Target, a xylose isomerase-like TIM barrel domain protein from Gammaproteobacteria: MELKLFKTLWGNTLKFDQACLQAKEARFNGIEGPAPLTGDAQQAWRTQLTEKGLDYIAEIVTGGDYVPQRDWTPKQHLDDFKRRLEASLTLSPVAATCLTGCDAWEESQSVDFYGEALGIAKEYGLPLSFETHRSRPFFNPWSTLRIVQQLPDLKLTADISHWCVVCERLMDSEMATLMQLVPRVAHVHARVGYDQGPQVPHPAAPEYEAALRSHQAFWQAIWQDHLNQGKAFTTMTPEFGPDGYCHLLPFTQAPVADIWQINQWMAQTERQHFTDFLNAQT

Starting design, a 92-residue minibinder: SKFDRALKDLREVVFANLMDPDFDIDDLNEDLDEIGEKYGVNAKDLQQVAGEVLEVYDDATPEEQAELIVEAKEDLLDELVLYGLFDPDGPN

A model of the two together, with the target as the first chain:
């Protein structure tokens, strides 16, 4: 089994051709991000991905922003999902990671929405995974487990850093529940959270070693499941980012670390972790 | 129609920013936010489309830029219609 790493476009400030070059030079296998909406931009992206031999994971975000607008209905989310899926398909994605729905919905509304979204994507043969995330229906381990149990075909993008914030603890105490979710995980967003935030200041810092190892233990359980399924590859996106996640010094607003350097460090660290994991299988 | 008014406001904002020697993407995004609120259109999608059009313009030769200025309103309309942000036949 091969680990495929993706460069997130979240926090990227480079033009797309330069972002692709940066990913290739840092030995990423592809790009993850929202598809452009215009035909000319879609063609430019196809050209760059093809020329640099990079895979694409589509990011689909519904509800008007990362935190969904509270008055958007399940129908509006579904219509938005369909539009973004169609734009994404123009780039020949290997999968789509989806940030959809609203945490304020009743569980039955969320189940109905996900059932319809899965039905739409099935027509195109595109693998979907839905991200575990604050503000969305998958904001905690228990509601997530109840919903996925009602939807046998639903797959997850695992980002348990959000659950650390919601639960105000590392997920070590919740591993029995998380292990029931492992068979549903198709993709990993590799960010390290802690009890008071979705992103540690730097995952290499010794004071965050417990947080790092807690997340790595869960990611390794996912790799074990994918290996047992006979998967040819498993996917992961280092996803440290800005927008209140990266810590800033007061007054100067200077970031405490370089986000791109952290994501490279995370990629290098998980390449070594994956190598050690595979060596332990023999 | 509500669609025709939104399109007129978009054309004026995008064209004014393309012709402004002190062009600032943040000023354009503020204007697009106001248009989105005024007509009930997702401002973030308007910002994304405008940014994609401007990137193609910035990467073009001076000759291509002159052509893109002439075509900018039509291309923007076609992309917004294609992605379902505006319905050219709709009541709105």
């Amino acid at each position: 089994m091969e680990l495929k790493l993706f460069k997130t476009l979240w926090g990227n400030t480079l033009k797309f051709d330069q972002a692709c070059l940066q990913a290739k030079e840092a030995r990423f296998n592809g790009i993850e991000g929202p598809a452009p909406l215009t035909g000319d931009a879609q063609q430019a992206w196809r050209t760059q991905l093809t020329e640099k031999g990079l895979d694409y994971i589509a990011e689909i975000v519904t509800g008007g922003d990362y935190v969904p607008q509270r008055d958007w209905t399940p129908k509006q989310h579904l219509d938005d999902f369909k539009r973004r899926l169609e734009a994404s398909l123009t780039l020949s994605p290997v999968a789509a990671t989806c940030l959809t729905g609203c945490d304020a919905w009743e569980e039955s509304q969320s189940v109905d929405f996900y059932g319809e979204a899965l039905g739409i994507a099935k027509e195109y043969g595109l693998p979907l995974s839905f991200e575990t995330h604050r503000s969305r229906p998958f904001f905690n381990p228990w509601s997530t487990l109840r919903i996925v149990q009602q939807l046998p075909d639903l797959k997850l993008t695992a980002d348990i850093s959000h659950w650390c914030v919601v639960c105000e603890r590392l997920m070590d105490s919740e591993m029995a529940t998380l292990m029931q979710l492992v068979p549903r995980v198709a993709h990993v967003h590799a960010r390290v959270g802690y009890d008071q935030g979705p992103q540690v200041p730097h995952p290499a810092a010794p004071e965050y070693e417990a947080a790092l190892r807690s997340h790595q233990a869960f990611w390794q359980a996912i790799w074990q499941d994918h290996l047992n399924q006979g998967k040819a590859f498993t996917t992961m996106t280092p996803e440290f980012g800005p927008d209140g996640y990266c810590h800033l010094l007061p007054f100067t607003q200077a970031p405490v670390a370089d986000i791109w350097q952290i994501n490279q460090w995370m990629a290098q660290t998980e390449r070594q972790h994956f190598t050690d994991f595979l060596n332990a299988q023999t | 129609s509500k669609f025709d008014r939104a399109l007129k406001d978009l054309r004026e904002v995008v064209f004014a920013n393309l012709m402004d020697p002190d062009f600032d993407i943040d000023d354009l995004n503020e204007d697009l936010d106001e248009i989105g609120e005024k007509y009930g259109v997702n401002a973030k999608d308007l910002q994304q489309v405008a940014g994609e059009v401007l990137e193609v313009y910035d990467d073009a030769t001076p000759e291509e830029q002159a052509e893109l200025i002439v075509e900018a309103k039509e291309d923007l309309l076609d992309e917004l219609v294609l992605y379902g942000l505006f319905d050219p036949d709709g009541p709105n």

The site centres on the target's Ala35–Thr38 loop, flanked by Lys15, Asp65 and the helix carrying Arg84. The binder meets it mainly with helix 3, with help from helix 4. All structures here are computed, and the effect of each swap is inferred from those models rather than measured. Each step is compared with the reference, the best design so far.

## Step 1: Positions 52 and 55

Compared with the reference, the binder carrying Glu52→Leu and Glu55→Asp shows a predicted loss of affinity. On helix 3, Glu52 lies against the target's Pro36 and Ala41 and hydrogen-bonds to Thr38 and the backbone of Leu37 and Thr38. Its neighbour Glu55 only grazes the target's Lys15 and Phe16. The variant has no reliable placement, but leucine cannot make those hydrogen bonds, so it is the likelier culprit.

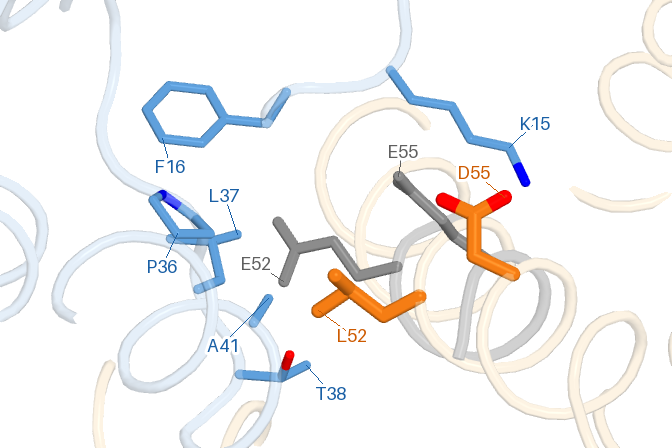
Glu52→Leu and Glu55→Asp overlaid on the reference pose by target Lys15, Phe16 and Pro36–Thr38, with old side chains gray, new ones orange and target residues blue. These views use one predicted model apiece and draw its polar contacts as dashes; a bond that most other predictions lack is treated as absent in the text.

## Step 2: Positions 48, 79 and 83

With Gln48→Arg, Glu79→Ser and Tyr83→Arg applied, binding is expected to be reduced. Gln48, on helix 3, hydrogen-bonds to the target's Ala35 backbone and touches Leu37. From helix 4, Glu79 rests on the target's Thr38, while Tyr83 packs against Leu37 and hydrogen-bonds to its backbone and to Gln42. The variant docks uncertainly, and the three effects cannot be separated.

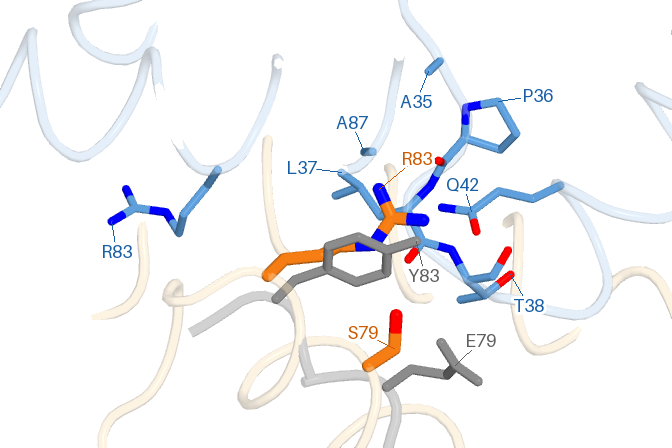
Tyr83→Arg and Glu79→Ser overlaid on the reference pose, with target Ala35–Thr38, Gln42 and Arg83.

## Step 3: Position 48

Introducing Gln48→Met is predicted to lower binding. No convincing complex emerges, and here a single swap is responsible. Methionine has similar reach and could cover the target's Leu37, but it lacks an amide, which suggests that the hydrogen bond to the Ala35 backbone matters.

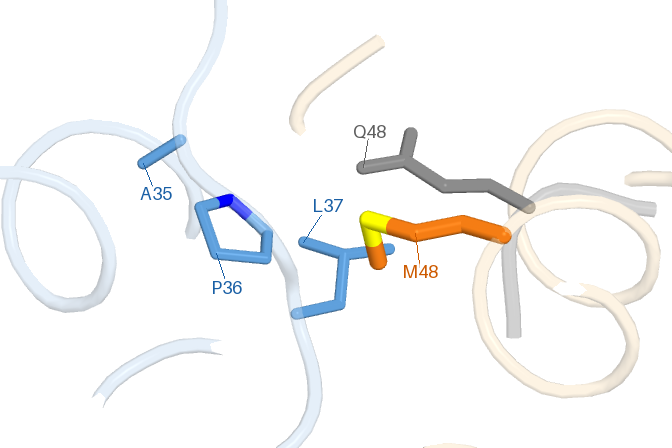
Gln48→Met overlaid on the reference pose beside target Ala35, Pro36 and Leu37.

## Step 4: Positions 44 and 52

The binder carrying Lys44→Tyr and Glu52→Asp shows lower predicted affinity than the reference. Tyrosine cannot replace the salt bridge from Lys44, on helix 3, to the target's Asp65. Aspartate keeps the charge at 52 but is one methylene shorter and may fall short of the loop backbone. With no dependable pose, either could be responsible.

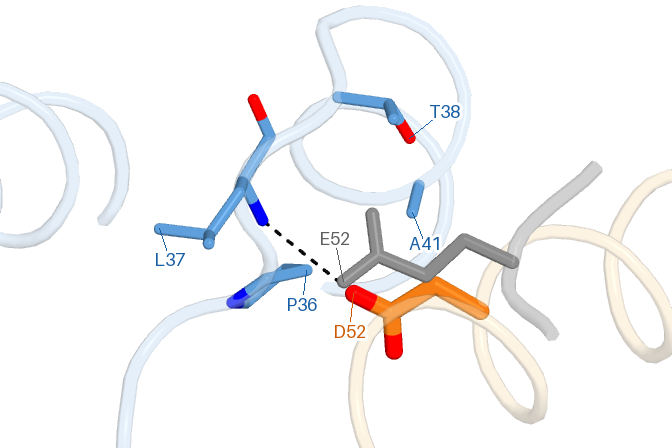
Glu52→Asp with target Pro36, Leu37, Thr38 and Ala41.

## Step 5: Positions 49, 52 and 79

With Val49→Ala, Glu52→Ala and Glu79→Asp applied, modelled binding is reduced. Val49, on helix 3, provides a small hydrophobic surface against the target's Leu37 and Thr38. All three swaps shorten side chains touching this loop, and alanine at 52 also gives up the hydrogen bonds, which plausibly explains why the variant finds no settled position.

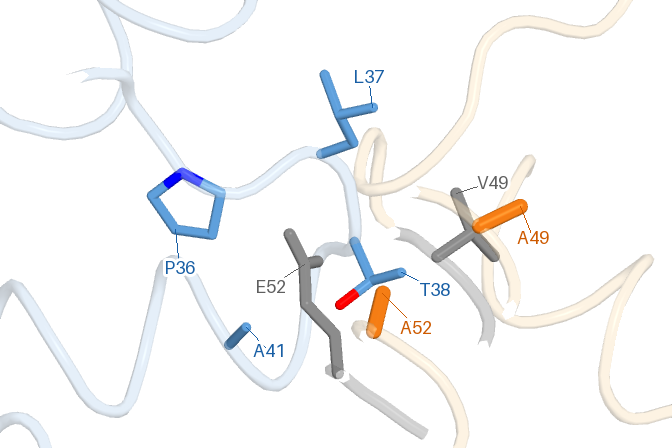
Glu52→Ala and Val49→Ala overlaid on the reference pose, with target Pro36–Thr38 and Ala41.

## Step 6: Positions 52, 59 and 83

Introducing Glu52→Lys, Asp59→Leu and Tyr83→Val is expected to lower binding, and the docking is again uncertain. Lysine puts a hydrogen-bond donor where the target's backbone amides probably need an acceptor. Leucine cannot keep the salt bridge between Asp59, in a binder loop, and the target's Lys15, and valine lacks the reach and hydroxyl of Tyr83.

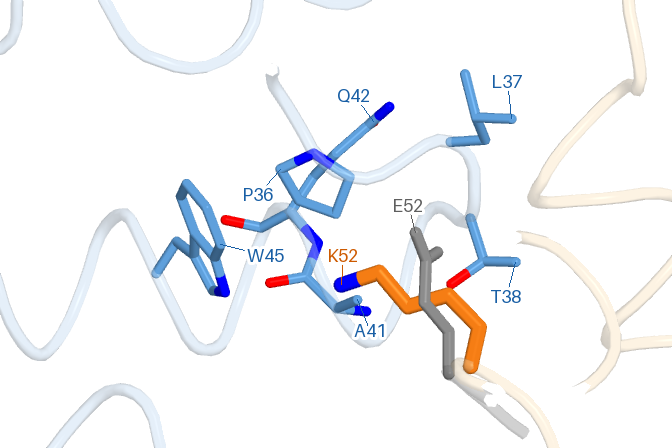
Glu52→Lys overlaid on the reference pose, with target Pro36–Thr38, Ala41 and Gln42.

## Step 7: Positions 49, 55 and 59

Relative to the reference, the binder carrying Val49→Trp, Glu55→Asp and Asp59→Glu shows a computed loss of affinity. The two acidic swaps near the target's Lys15 preserve charge, whereas tryptophan adds considerable bulk against Leu37 and Thr38. I suspect crowding, although there is no trustworthy pose to confirm it.

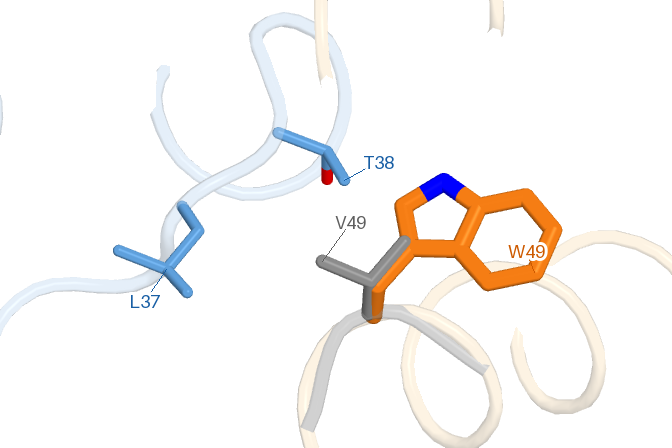
Val49→Trp overlaid on the reference pose against target Leu37 and Thr38.

## Step 8: Positions 45, 48 and 52

With Asp45→Gln, Gln48→Ile and Glu52→Tyr applied, predicted binding is reduced. Asp45, on helix 3, touches the target's Leu37 and pairs with Arg84, a salt bridge that neutral glutamine cannot form. Isoleucine removes the amide at 48, and tyrosine replaces the carboxylate at 52 with a bulky ring. With three polar anchors altered together, the variant cannot be placed reliably.

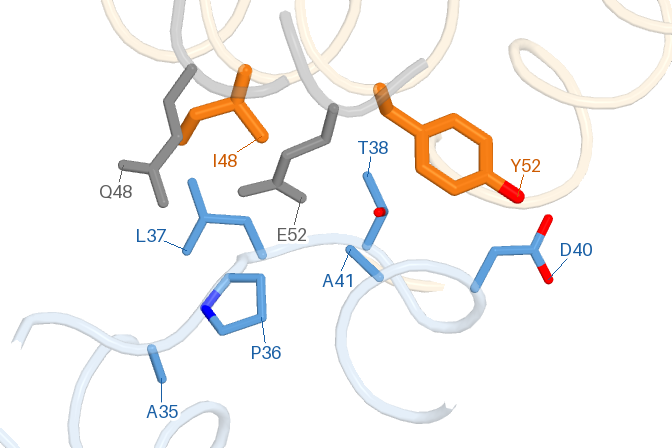
Glu52→Tyr and Gln48→Ile overlaid on the reference pose, with target Ala35–Thr38, Asp40 and Ala41.

## Step 9: Position 42

Introducing Asn42→His is predicted to leave binding essentially intact. This binder loop residue brushes the target's Gly64, Trp72 and Arg84, while histidine brushes Gln69 instead. One marginal contact seems as good as another, and the starting design remains the reference.

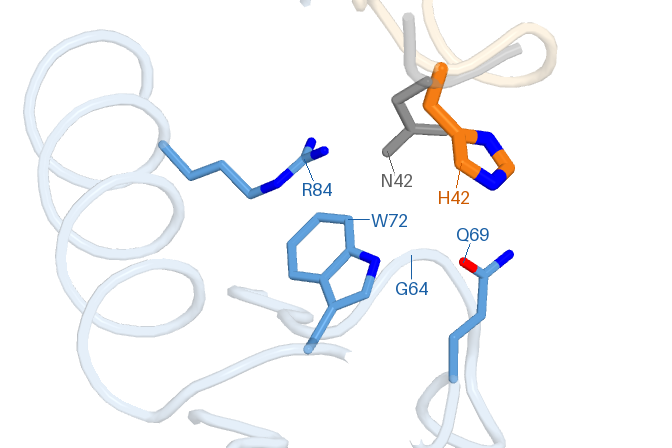
Asn42→His among target Gly64, Gln69, Trp72 and Arg84.

## Step 10: Position 83

Against the reference, the binder carrying Tyr83→His shows a predicted gain in affinity. Tyrosine engages the target's Leu37 and Gln42, yet histidine makes no consistent target contact, so these contacts do not explain the gain. The smaller ring may let the binder settle differently. His83 is carried forward.

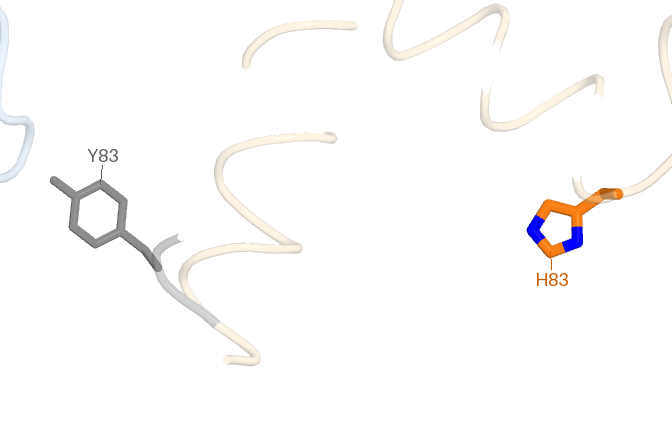
Tyr83→His, with the earlier binder laid onto the new pose and no target residue close enough to draw.

## Step 11: Position 4

With Asp4→Glu applied, binding is expected to be maintained. The position lies on helix 1, neither residue steadily touches the target, and the charge is conserved. The reference keeps Asp4.

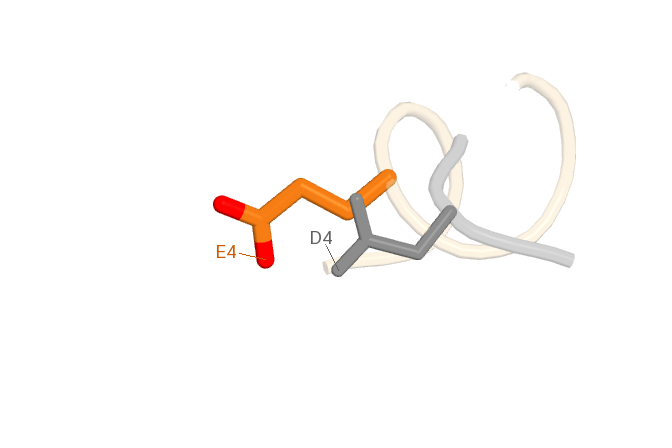
Asp4→Glu, with no target residue close enough to draw.

## Step 12: Positions 52 and 55

Introducing Glu52→Lys and Glu55→Leu is predicted to lower binding sharply, and no credible pose remains. In the current reference, Glu55 lies against the target's Lys15 and hydrogen-bonds to the Phe16 backbone, while Glu52 still holds Leu37 and Thr38. Losing both carboxylates probably releases helix 3 from two stretches of backbone at once.

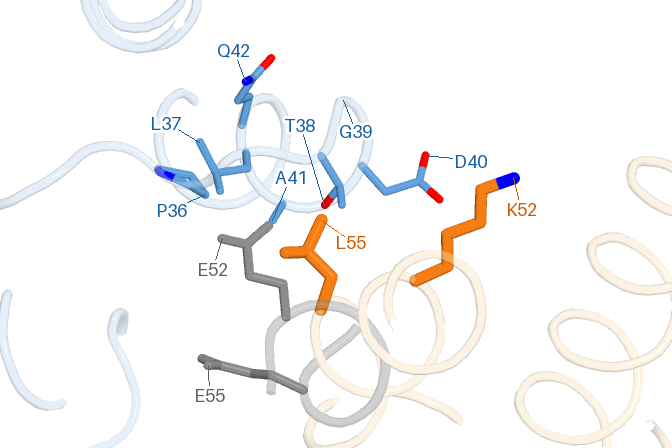
Glu52→Lys and Glu55→Leu overlaid on the reference pose beside target Pro36–Gln42.

## Step 13: Positions 61 and 82

Compared with the reference, the binder carrying Thr61→Pro and Leu82→Glu shows higher computed affinity. Neither position, in a loop and on helix 4 respectively, holds a target contact before or after, but the pose shifts. Glu52 gains packing on the target's Thr38, and His83 now touches Leu37 and hydrogen-bonds to its backbone. Asp45 also escapes the like charge of the target's Asp80.

In exchange, Glu55 loses its bond to the target's Phe16, and binder Val56 leaves the target's Asp40. Proline may stiffen the loop, but neither swap can be credited alone. Both are kept.

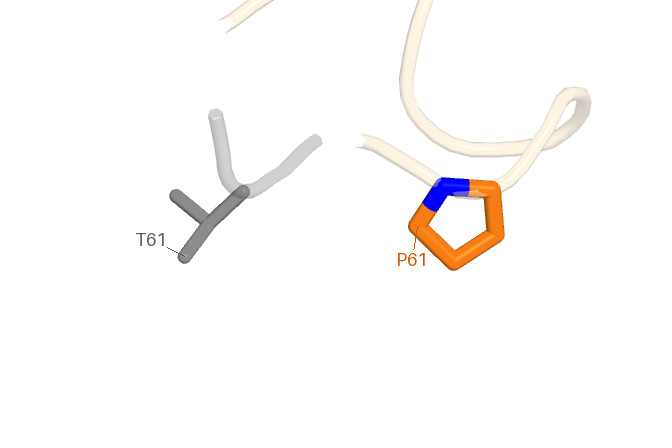
Thr61→Pro, with the earlier binder laid onto the new pose and no target residue close enough to draw.

## Step 14: Positions 35, 73 and 78

With Ile35→Val, Lys73→Leu and Asp78→Asn applied, predicted binding is greatly enhanced. Position 35 is on helix 2, the others are on helix 4, and none steadily contacts the target in either form. The pose shifts again, returning Glu55 to the target's Phe16 backbone and Val56 to Asp40.

However, Asp45 is back near the target's Asp80, the Lys44 and Asp59 salt bridges are gone, and His83 loses its bond to the Leu37 backbone. This trade does not explain so large a gain, which may come from changes in the binder's own packing. All three swaps enter the reference.

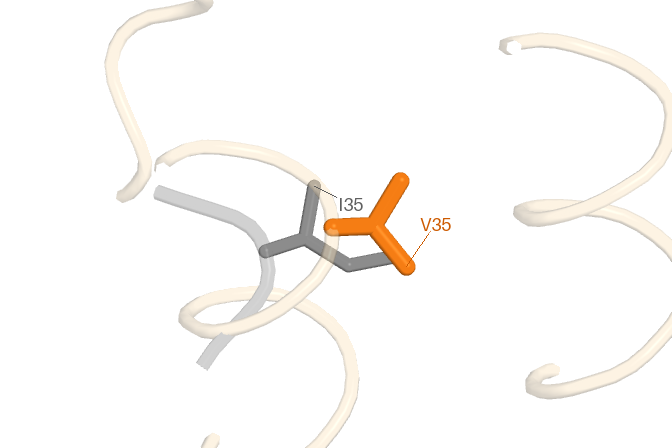
Ile35→Val, with no target residue close enough to draw.

## Step 15: Positions 49 and 80

Introducing Val49→Tyr and Leu80→Ser is expected to lower binding substantially. Tyrosine still rests on the target's Leu37 and Thr38, but serine loses the packing that Leu80, on helix 4, makes against the target's Arg83. Binder residues Asn42, Asp45 and Leu85 also lose their packing on the target's Gly64, Leu37 and Asp80, respectively. The ring may prop the interface open, though the loss of leucine could matter as much.

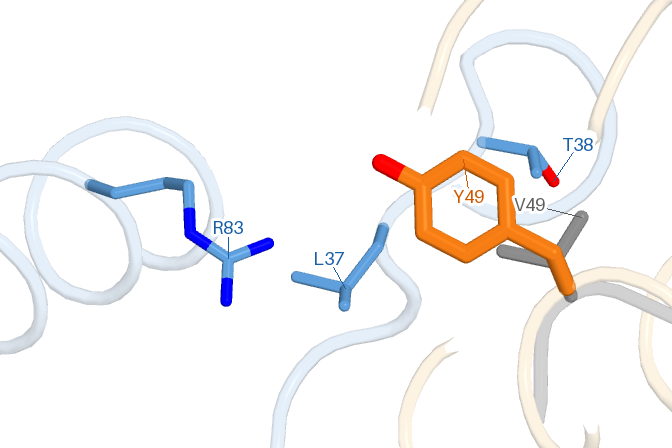
Val49→Tyr with target Leu37, Thr38 and Arg83.

## What the target wants

The best design is the one from step 14, carrying Ile35→Val, Thr61→Pro, Lys73→Leu, Asp78→Asn, Leu82→Glu and Tyr83→His. It has a confidently modelled interface and is predicted to bind far better than the start.

Final sequence: SKFDRALKDLREVVFANLMDPDFDIDDLNEDLDEVGEKYGVNAKDLQQVAGEVLEVYDDAPPEEQAELIVEALEDLLNELVEHGLFDPDGPN

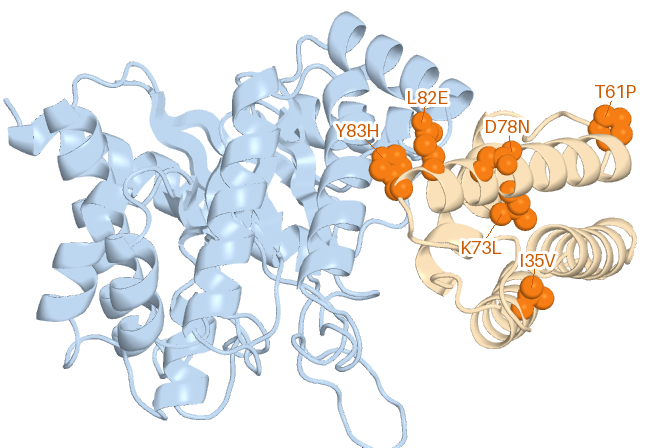
The final complex, with the target pale blue, the binder pale orange and side chains that differ from the start as orange spheres.

The predictions favor polar side chains on helix 3 that reach the target's exposed backbone: Gln48 for Ala35, Glu52 for Leu37 and Thr38, and Glu55 for Phe16. Only Gln48 is tested alone, but every variant that replaces Glu52 or Glu55 fares worse. Between them, a compact valine at 49 appears to suit Leu37 and Thr38.

Around this core, the final model pairs binder Asp45 with the target's Arg83 and Arg84, and binder Asp58 with Lys15, while Val56 and Tyr57 meet the target's Asp40. Binder Glu79, Leu80 and His83 pack around the target's Arg83, with His83 hydrogen-bonding to Glu86, and Leu85 lies along the same target helix.

The predictions argue against hydrophobic replacements for the polar anchors, a shorter or positive residue at 52, and probably large rings at 49. They favor preserving that core and varying the positions around and behind it, where swaps appear to change how the whole binder sits on the target.